Scientist: The target is a c-type cytochrome from Guyparkeria sp.: MRSTIAGLAGLAFALMGPQAMAADADAGKSKYDSVCAACHGAKGEGSDVYPSLQGQSQDEVAEVLALYKAGDKEALKEKGLAGDDYAQMAPNAASLSEDDMKNLGAYIESL
The starting binder is a 65-residue minibinder: SEEVEEMRREFRQLTGYSNLAFNNALFRFRRFLRRRGLEGLPVRERLRLFRRFLREWDREVRRAQ

Structure prediction before any mutation:
Amino acid sequence: MRSTIAGLAGLAFALMGPQAMAADADAGKSKYDSVCAACHGAKGEGSDVYPSLQGQSQDEVAEVLALYKAGDKEALKEKGLAGDDYAQMAPNAASLSEDDMKNLGAYIESL
Amino acid sequence: SEEVEEMRREFRQLTGYSNLAFNNALFRFRRFLRRRGLEGLPVRERLRLFRRFLREWDREVRRAQ
């Protein structure tokens, strides 16, 4: 009576875990085109003014964007990303949600 | 390119910084060469300049406010 009243179906637990962690590269592309592409190029190639985003891992992109949004200059410095880069990137990261950052990471990794 | 991959290896060994930091360092180094008309140097000379550039660049990163 006690364990069955908890009503726990193993299927319900299985459905909740994996889906919460998935990044959405299609949503990432949409956000990239609207926020990032003007500076970093349509395919992340960079320009004479802004660096390339190619060759990056999904998790590192998401982590770095979160650091820019949080204004964590010391953590950025430890990654080698301090100085002029902060002033240019922080405003572009300010409005990004956690989902945006994960989705951007997934898309940018594919570039 | 072979030159870029060598620069990436040296950057990683000298700094331990992220791949994204490498892209920033390479971008600034190429701008440095362009502004001084040095893009035509032999690869060995560009690699030598890159190592010197990295020391100054790393110093700037560590001093950033």
Where do they meet?

Colleague: The binder's second helix lies across target loops around D48 to Q56 and G80 to A82, near acidic E60 and D85. The preceding binder loop and the third helix meet target K77 to G80. Every structure and binding outcome here is computed, and none is measured.

Scientist: Start with the binder's second helix. Does binding survive F to M at position 27 intact?

Colleague: Yes, and it is predicted to improve. Methionine covers the same target stretch as the ring, D48 to P51, perhaps fitting better through its flexibility. Binder R31 and R34 gain polar contacts with target D48, while binder S18 and L20 lose target E60 and V64, respectively. M27 joins the running best.

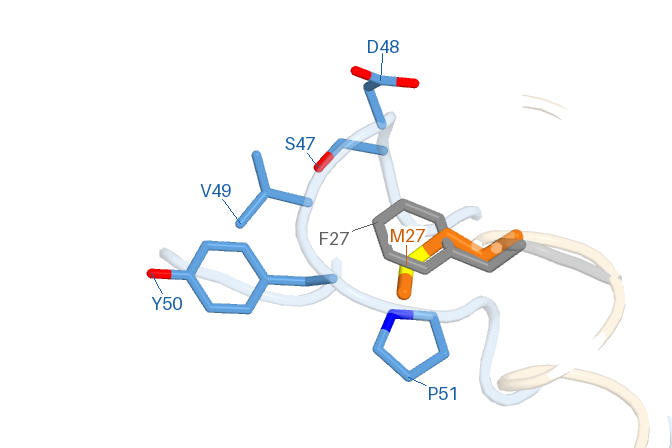
F to M at position 27 beside target S47 to P51, with the old side chain gray, the new one orange and target residues blue. These views use one predicted model apiece and draw its polar contacts as dashes; the text follows the consensus of the predictions, so the two can differ.

Scientist: Any binding penalty from Y to F at position 17?

Colleague: Yes, a predicted penalty. Either ring in this binder loop rests against target E78, K79 and G80. Elsewhere, the backbones of binder N19 and L20 lose hydrogen bonds to target Q56, and binder A64 leaves target A82. The missing hydroxyl may matter indirectly, so Y17 stays.

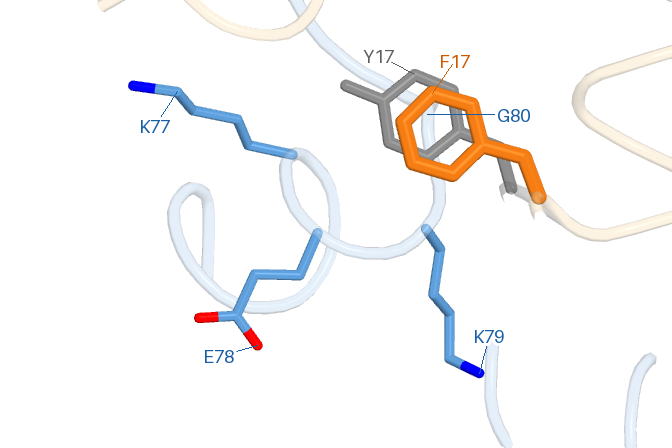
Y to F at position 17, with target K77 to G80.

Scientist: How does R to K at position 62 change binding?

Colleague: It leaves predicted binding about as is. This third-helix residue hydrogen-bonds to target K77 through its backbone, which lysine supplies equally well. The running best keeps R62.

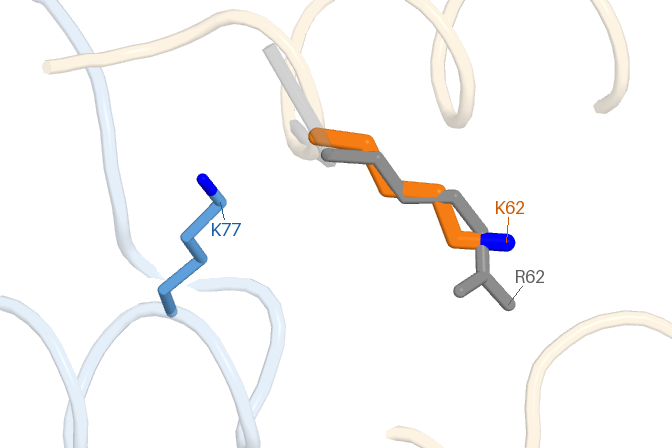
R to K at position 62, with target K77.

Scientist: Does binding hold up with N to R at position 24?

Colleague: Yes, and the prediction improves. On the second helix, asparagine touches target P51 and hydrogen-bonds to D85. Arginine keeps P51 and forms a salt bridge with D85, so charge pairing probably helps. Binder N19 gains a hydrogen bond to target E60. The backbone bonds to target Q56 disappear here too, so that loss need not be harmful. R24 is carried forward.

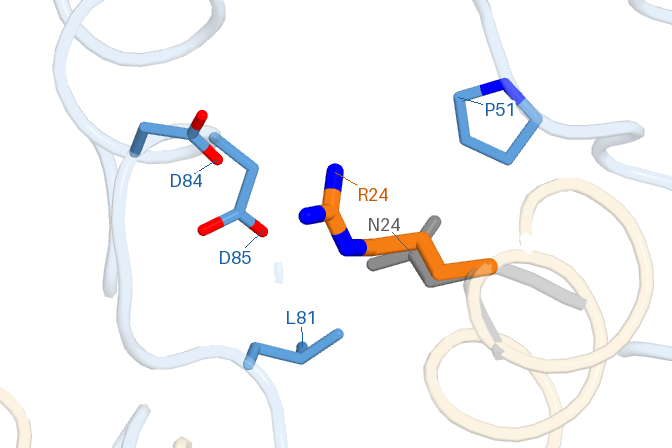
N to R at position 24, with target P51, L81, D84 and D85.

Scientist: Any cost to S to G at position 18 together with L to F at position 20?

Colleague: Yes, a large predicted cost, and the binder cannot be placed reliably. In the running best, its S18 hydrogen-bonds to the backbone of target K79, and its L20 nestles against target Q56 and L81. Glycine could loosen the loop, or phenylalanine could crowd the interface; this step cannot separate them.

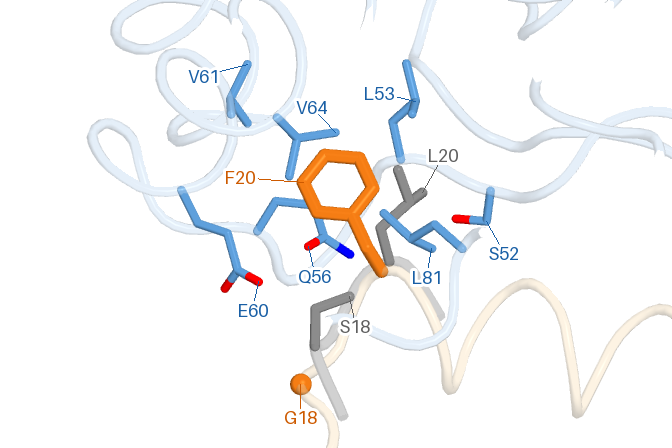
S to G at position 18 and L to F at position 20, with target residues including Q56, E60, V64 and L81.

Scientist: With R24 in place, what does Y to F at position 17 do?

Colleague: It erodes predicted binding again. The ring still meets target E78 to G80, but binder L20 leaves target Q56, and binder R62 and A64 lose backbone bonds to target K77. Tyrosine is favored in both settings, though no direct contact explains why.

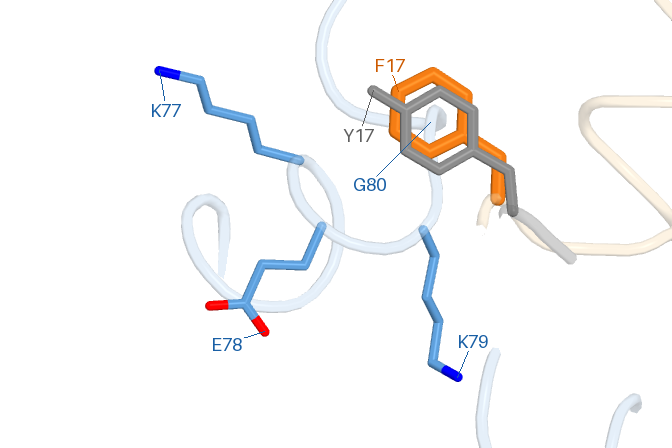
Y to F at position 17 in the R24 design, with target K77 to G80.

Scientist: Does binding withstand S to N at position 18?

Colleague: No, it is predicted to weaken sharply. Serine bonds to the backbone of target K79 through both its hydroxyl and its own backbone. Asparagine only grazes target E60, V64 and K79, and binder N19 loses its bond to E60. The larger amide seems unable to reproduce serine's close fit.

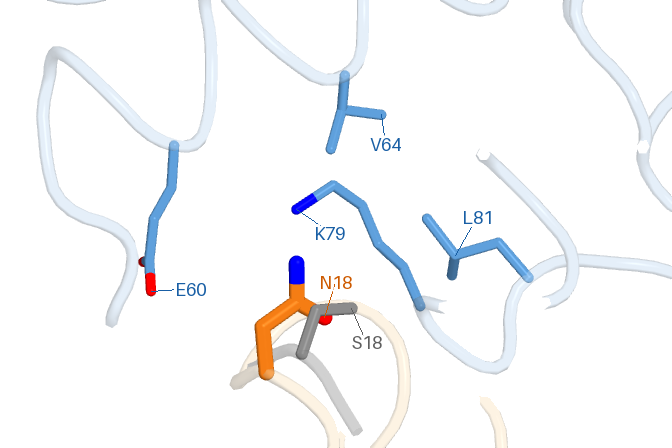
S to N at position 18, with target E60, V64, K79 and L81.

Scientist: Any penalty from L to I at position 14?

Colleague: Yes, the prediction worsens. Neither side chain at this first-helix position touches the target consistently, so contacts don't explain it. Isoleucine branches close to the backbone and might disturb the binder's own packing.

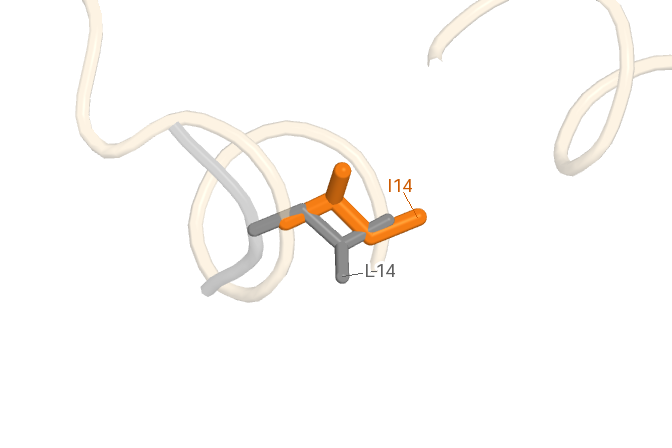
L to I at position 14, with no target residue close enough to draw.

Scientist: How do N to Q at position 23 and M to F at position 27 together change binding?

Colleague: They erode it severely in the prediction, leaving the binder's placement uncertain. Its N23 normally hydrogen-bonds to the backbone of target S52 and Q54, while its M27 covers target D48 to P51. Glutamine may overreach, and phenylalanine has already fared worse than methionine, but their shares are unknown.

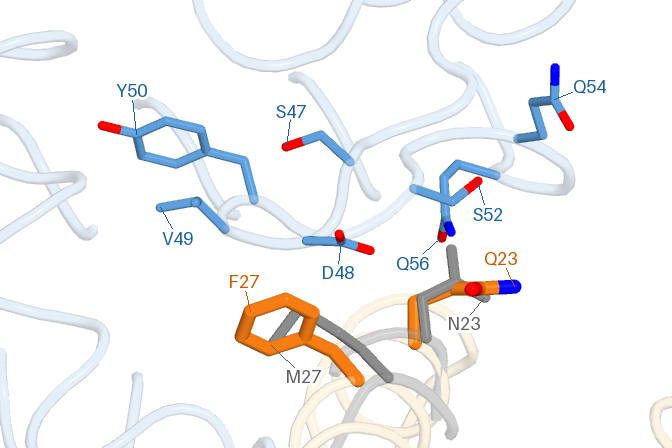
N to Q at position 23 and M to F at position 27, with target S47 to Y50, S52, Q54 and Q56.

Scientist: Does binding survive N to T at position 23?

Colleague: No, modelled binding weakens greatly. Threonine keeps the hydrogen bond to target S52 but loses the snug fit there and the bond to Q54. Binder N19 and L20 gain bonds to target Q56, while N19 lets go of E60. Asparagine's amide probably has the reach to bridge S52 and Q54.

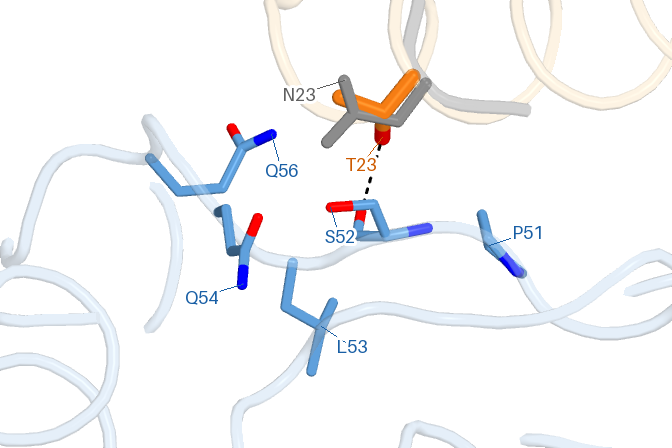
N to T at position 23, with target P51 to Q54 and Q56.

Scientist: Any penalty from M to L at position 7 with R to V at position 31?

Colleague: None; it's a large predicted bonus. Position 7, in the first helix, has no lasting target contact either way. On the second helix, valine trades arginine's hydrogen bond to the backbone of target D48 for packing against that residue. Binder N19 settles against target G55, L20 shifts from target Q56 to P51, and A64 leaves target A82. Better packing within the binder or at the interface could be responsible, but neither substitution is isolated. Both enter the running best.

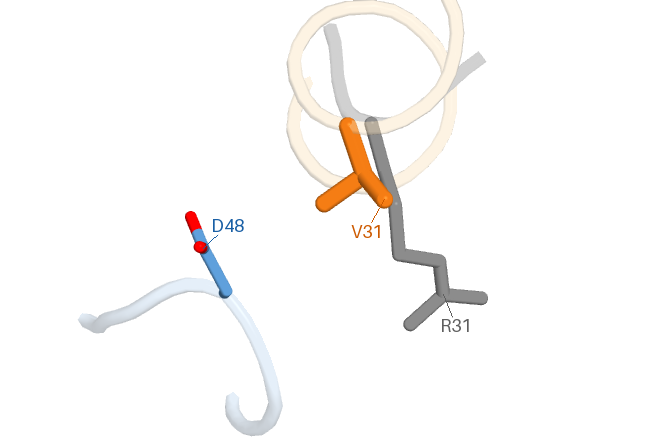
R to V at position 31, with target D48.

Scientist: What do A to W at position 21 and A to L at position 64 do together?

Colleague: They greatly erode predicted binding, and no dependable arrangement emerges. Binder A21 tucks against target G80 and L81, where tryptophan may lack room. Binder A64, near the chain's end, bonds to target K77 through its backbone, and leucine there could also contribute.

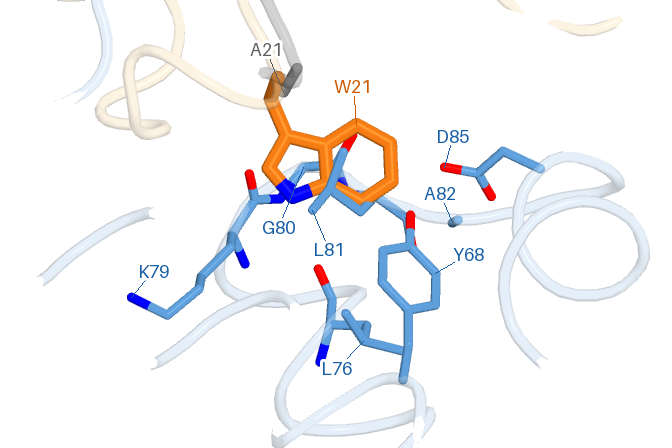
A to W at position 21, laid onto the earlier design's pose, with target residues including K79 to A82 and D85.

Scientist: Does binding stay intact with M to F at position 27 alone?

Colleague: No, the prediction falls steeply. Methionine now spans target S47 to P51. Phenylalanine misses S47, and binder V31 loses target D48. As in the first step, a flexible chain seems to follow this loop better than a rigid ring.

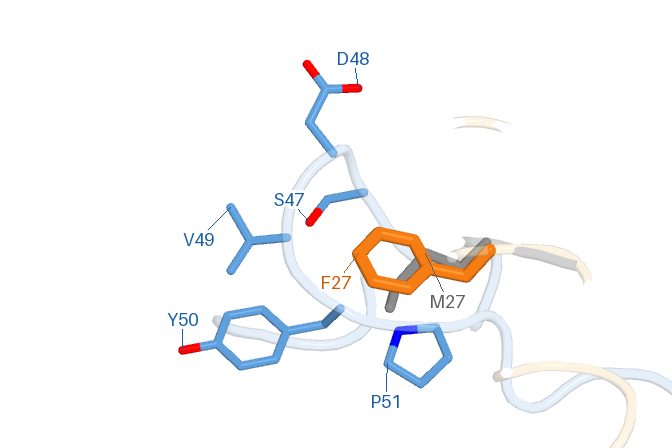
M to F at position 27, with target S47 to P51.

Scientist: Any cost to L to W at position 20 with V to H at position 61?

Colleague: Yes, a heavy predicted cost, with no trustworthy placement. Binder L20 sits against target P51 and L81, and binder V61, on the third helix, against target G80. Tryptophan's bulk or histidine's polarity could spoil these close fits.

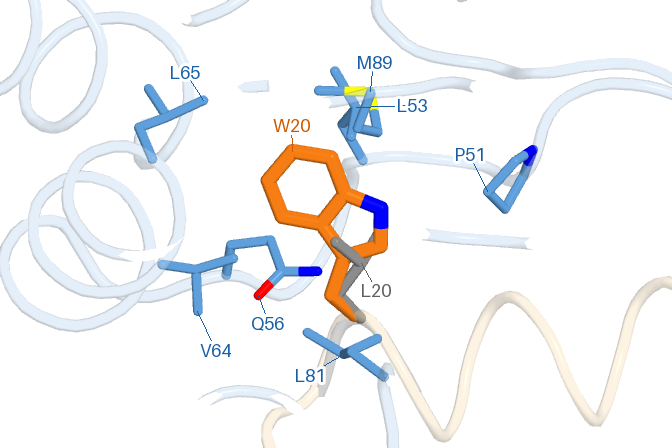
L to W at position 20, with target residues including P51, L53, V64 and L81.

Scientist: How does R to Y at position 12 change binding?

Colleague: It sharply erodes predicted binding. From the first helix, arginine forms a salt bridge with target E60, whereas neutral tyrosine makes no lasting contact. Binder N19 also loses target G55 and E60, and, along with L20, bonds to Q56 instead. The charge pair may help position this region.

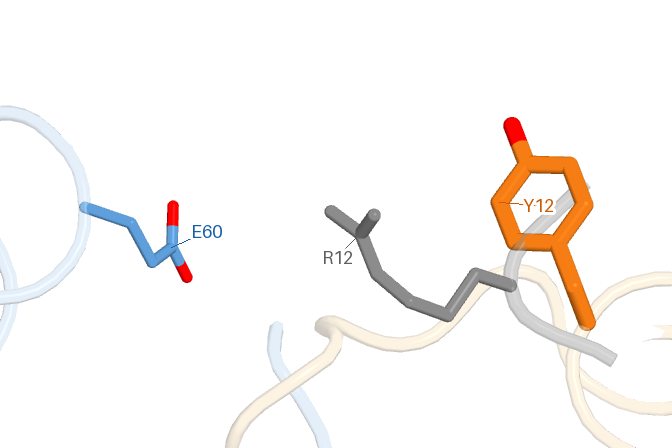
R to Y at position 12, with target E60.

Scientist: Does binding survive Y to N at position 17?

Colleague: No, it is expected to weaken greatly. Asparagine still touches target K79 and G80, adding a hydrogen bond to G80's backbone, but no longer covers E78. Binder R12 loses its salt bridge with target E60, and R24 its bond to target A82. A small polar group apparently cannot replace the broad phenol ring.

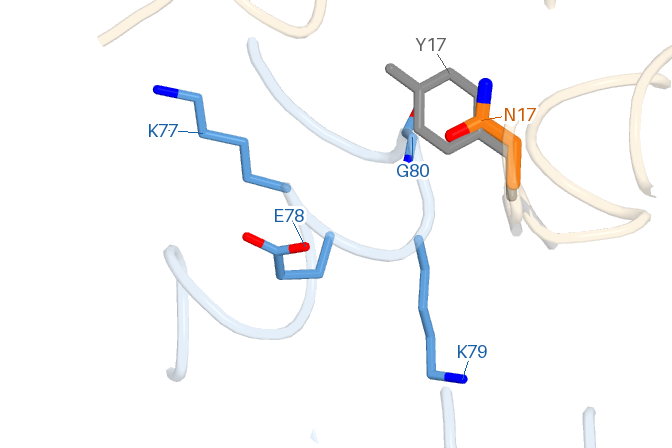
Y to N at position 17, with target K77 to G80.

Scientist: Any penalty from A to I at position 21 with V to H at position 31?

Colleague: Yes, a large one in the prediction, which cannot settle on a placement. Isoleucine may crowd target G80 and L81, where alanine fits, or histidine may disrupt valine's packing against target D48. Either could be responsible.

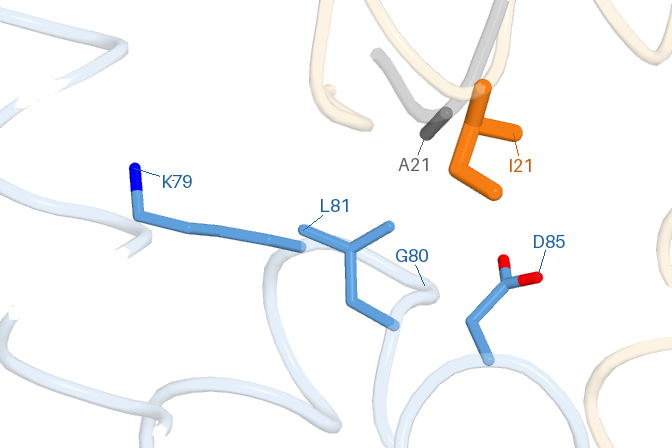
A to I at position 21, with target K79 to L81 and D85.

Scientist: Which design comes out best overall?

Colleague: The one carrying L7, R24, M27 and V31, with a confidently modelled interface and far better predicted binding than the start: SEEVEELRREFRQLTGYSNLAFNRALMRFRVFLRRRGLEGLPVRERLRLFRRFLREWDREVRRAQ

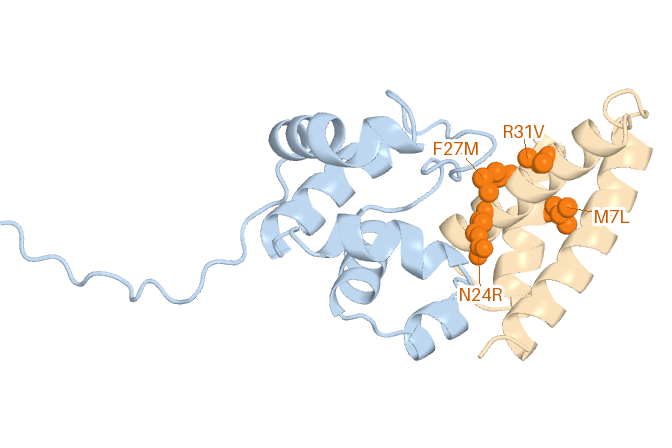
The final complex, with the target pale blue, the binder pale orange and side chains differing from the start as orange spheres.

Scientist: So what does this target want from a binder?

Colleague: The predictions favor positive charge facing its acids: binder R12 at target E60 and R24 at D85, with R34 also pairing with D48. They favor small polar side chains fitted to its exposed backbone: binder S18 at target K79, and N23 at S52 and Q54. Binder N19 adds bonds to target G55 and E60.

For packing, they favor tyrosine at binder position 17 over target E78 to G80, and flexible methionine at 27 along S47 to P51. Binder L7 and V31 are supported only as a pair, and position 62 accepts lysine or arginine.

They disfavor the swaps tried at binder positions 12, 14, 17, 18 and 23, and phenylalanine at 27. Extra bulk at 20 and 21, facing target L81, also looks risky, though that evidence comes only from paired substitutions.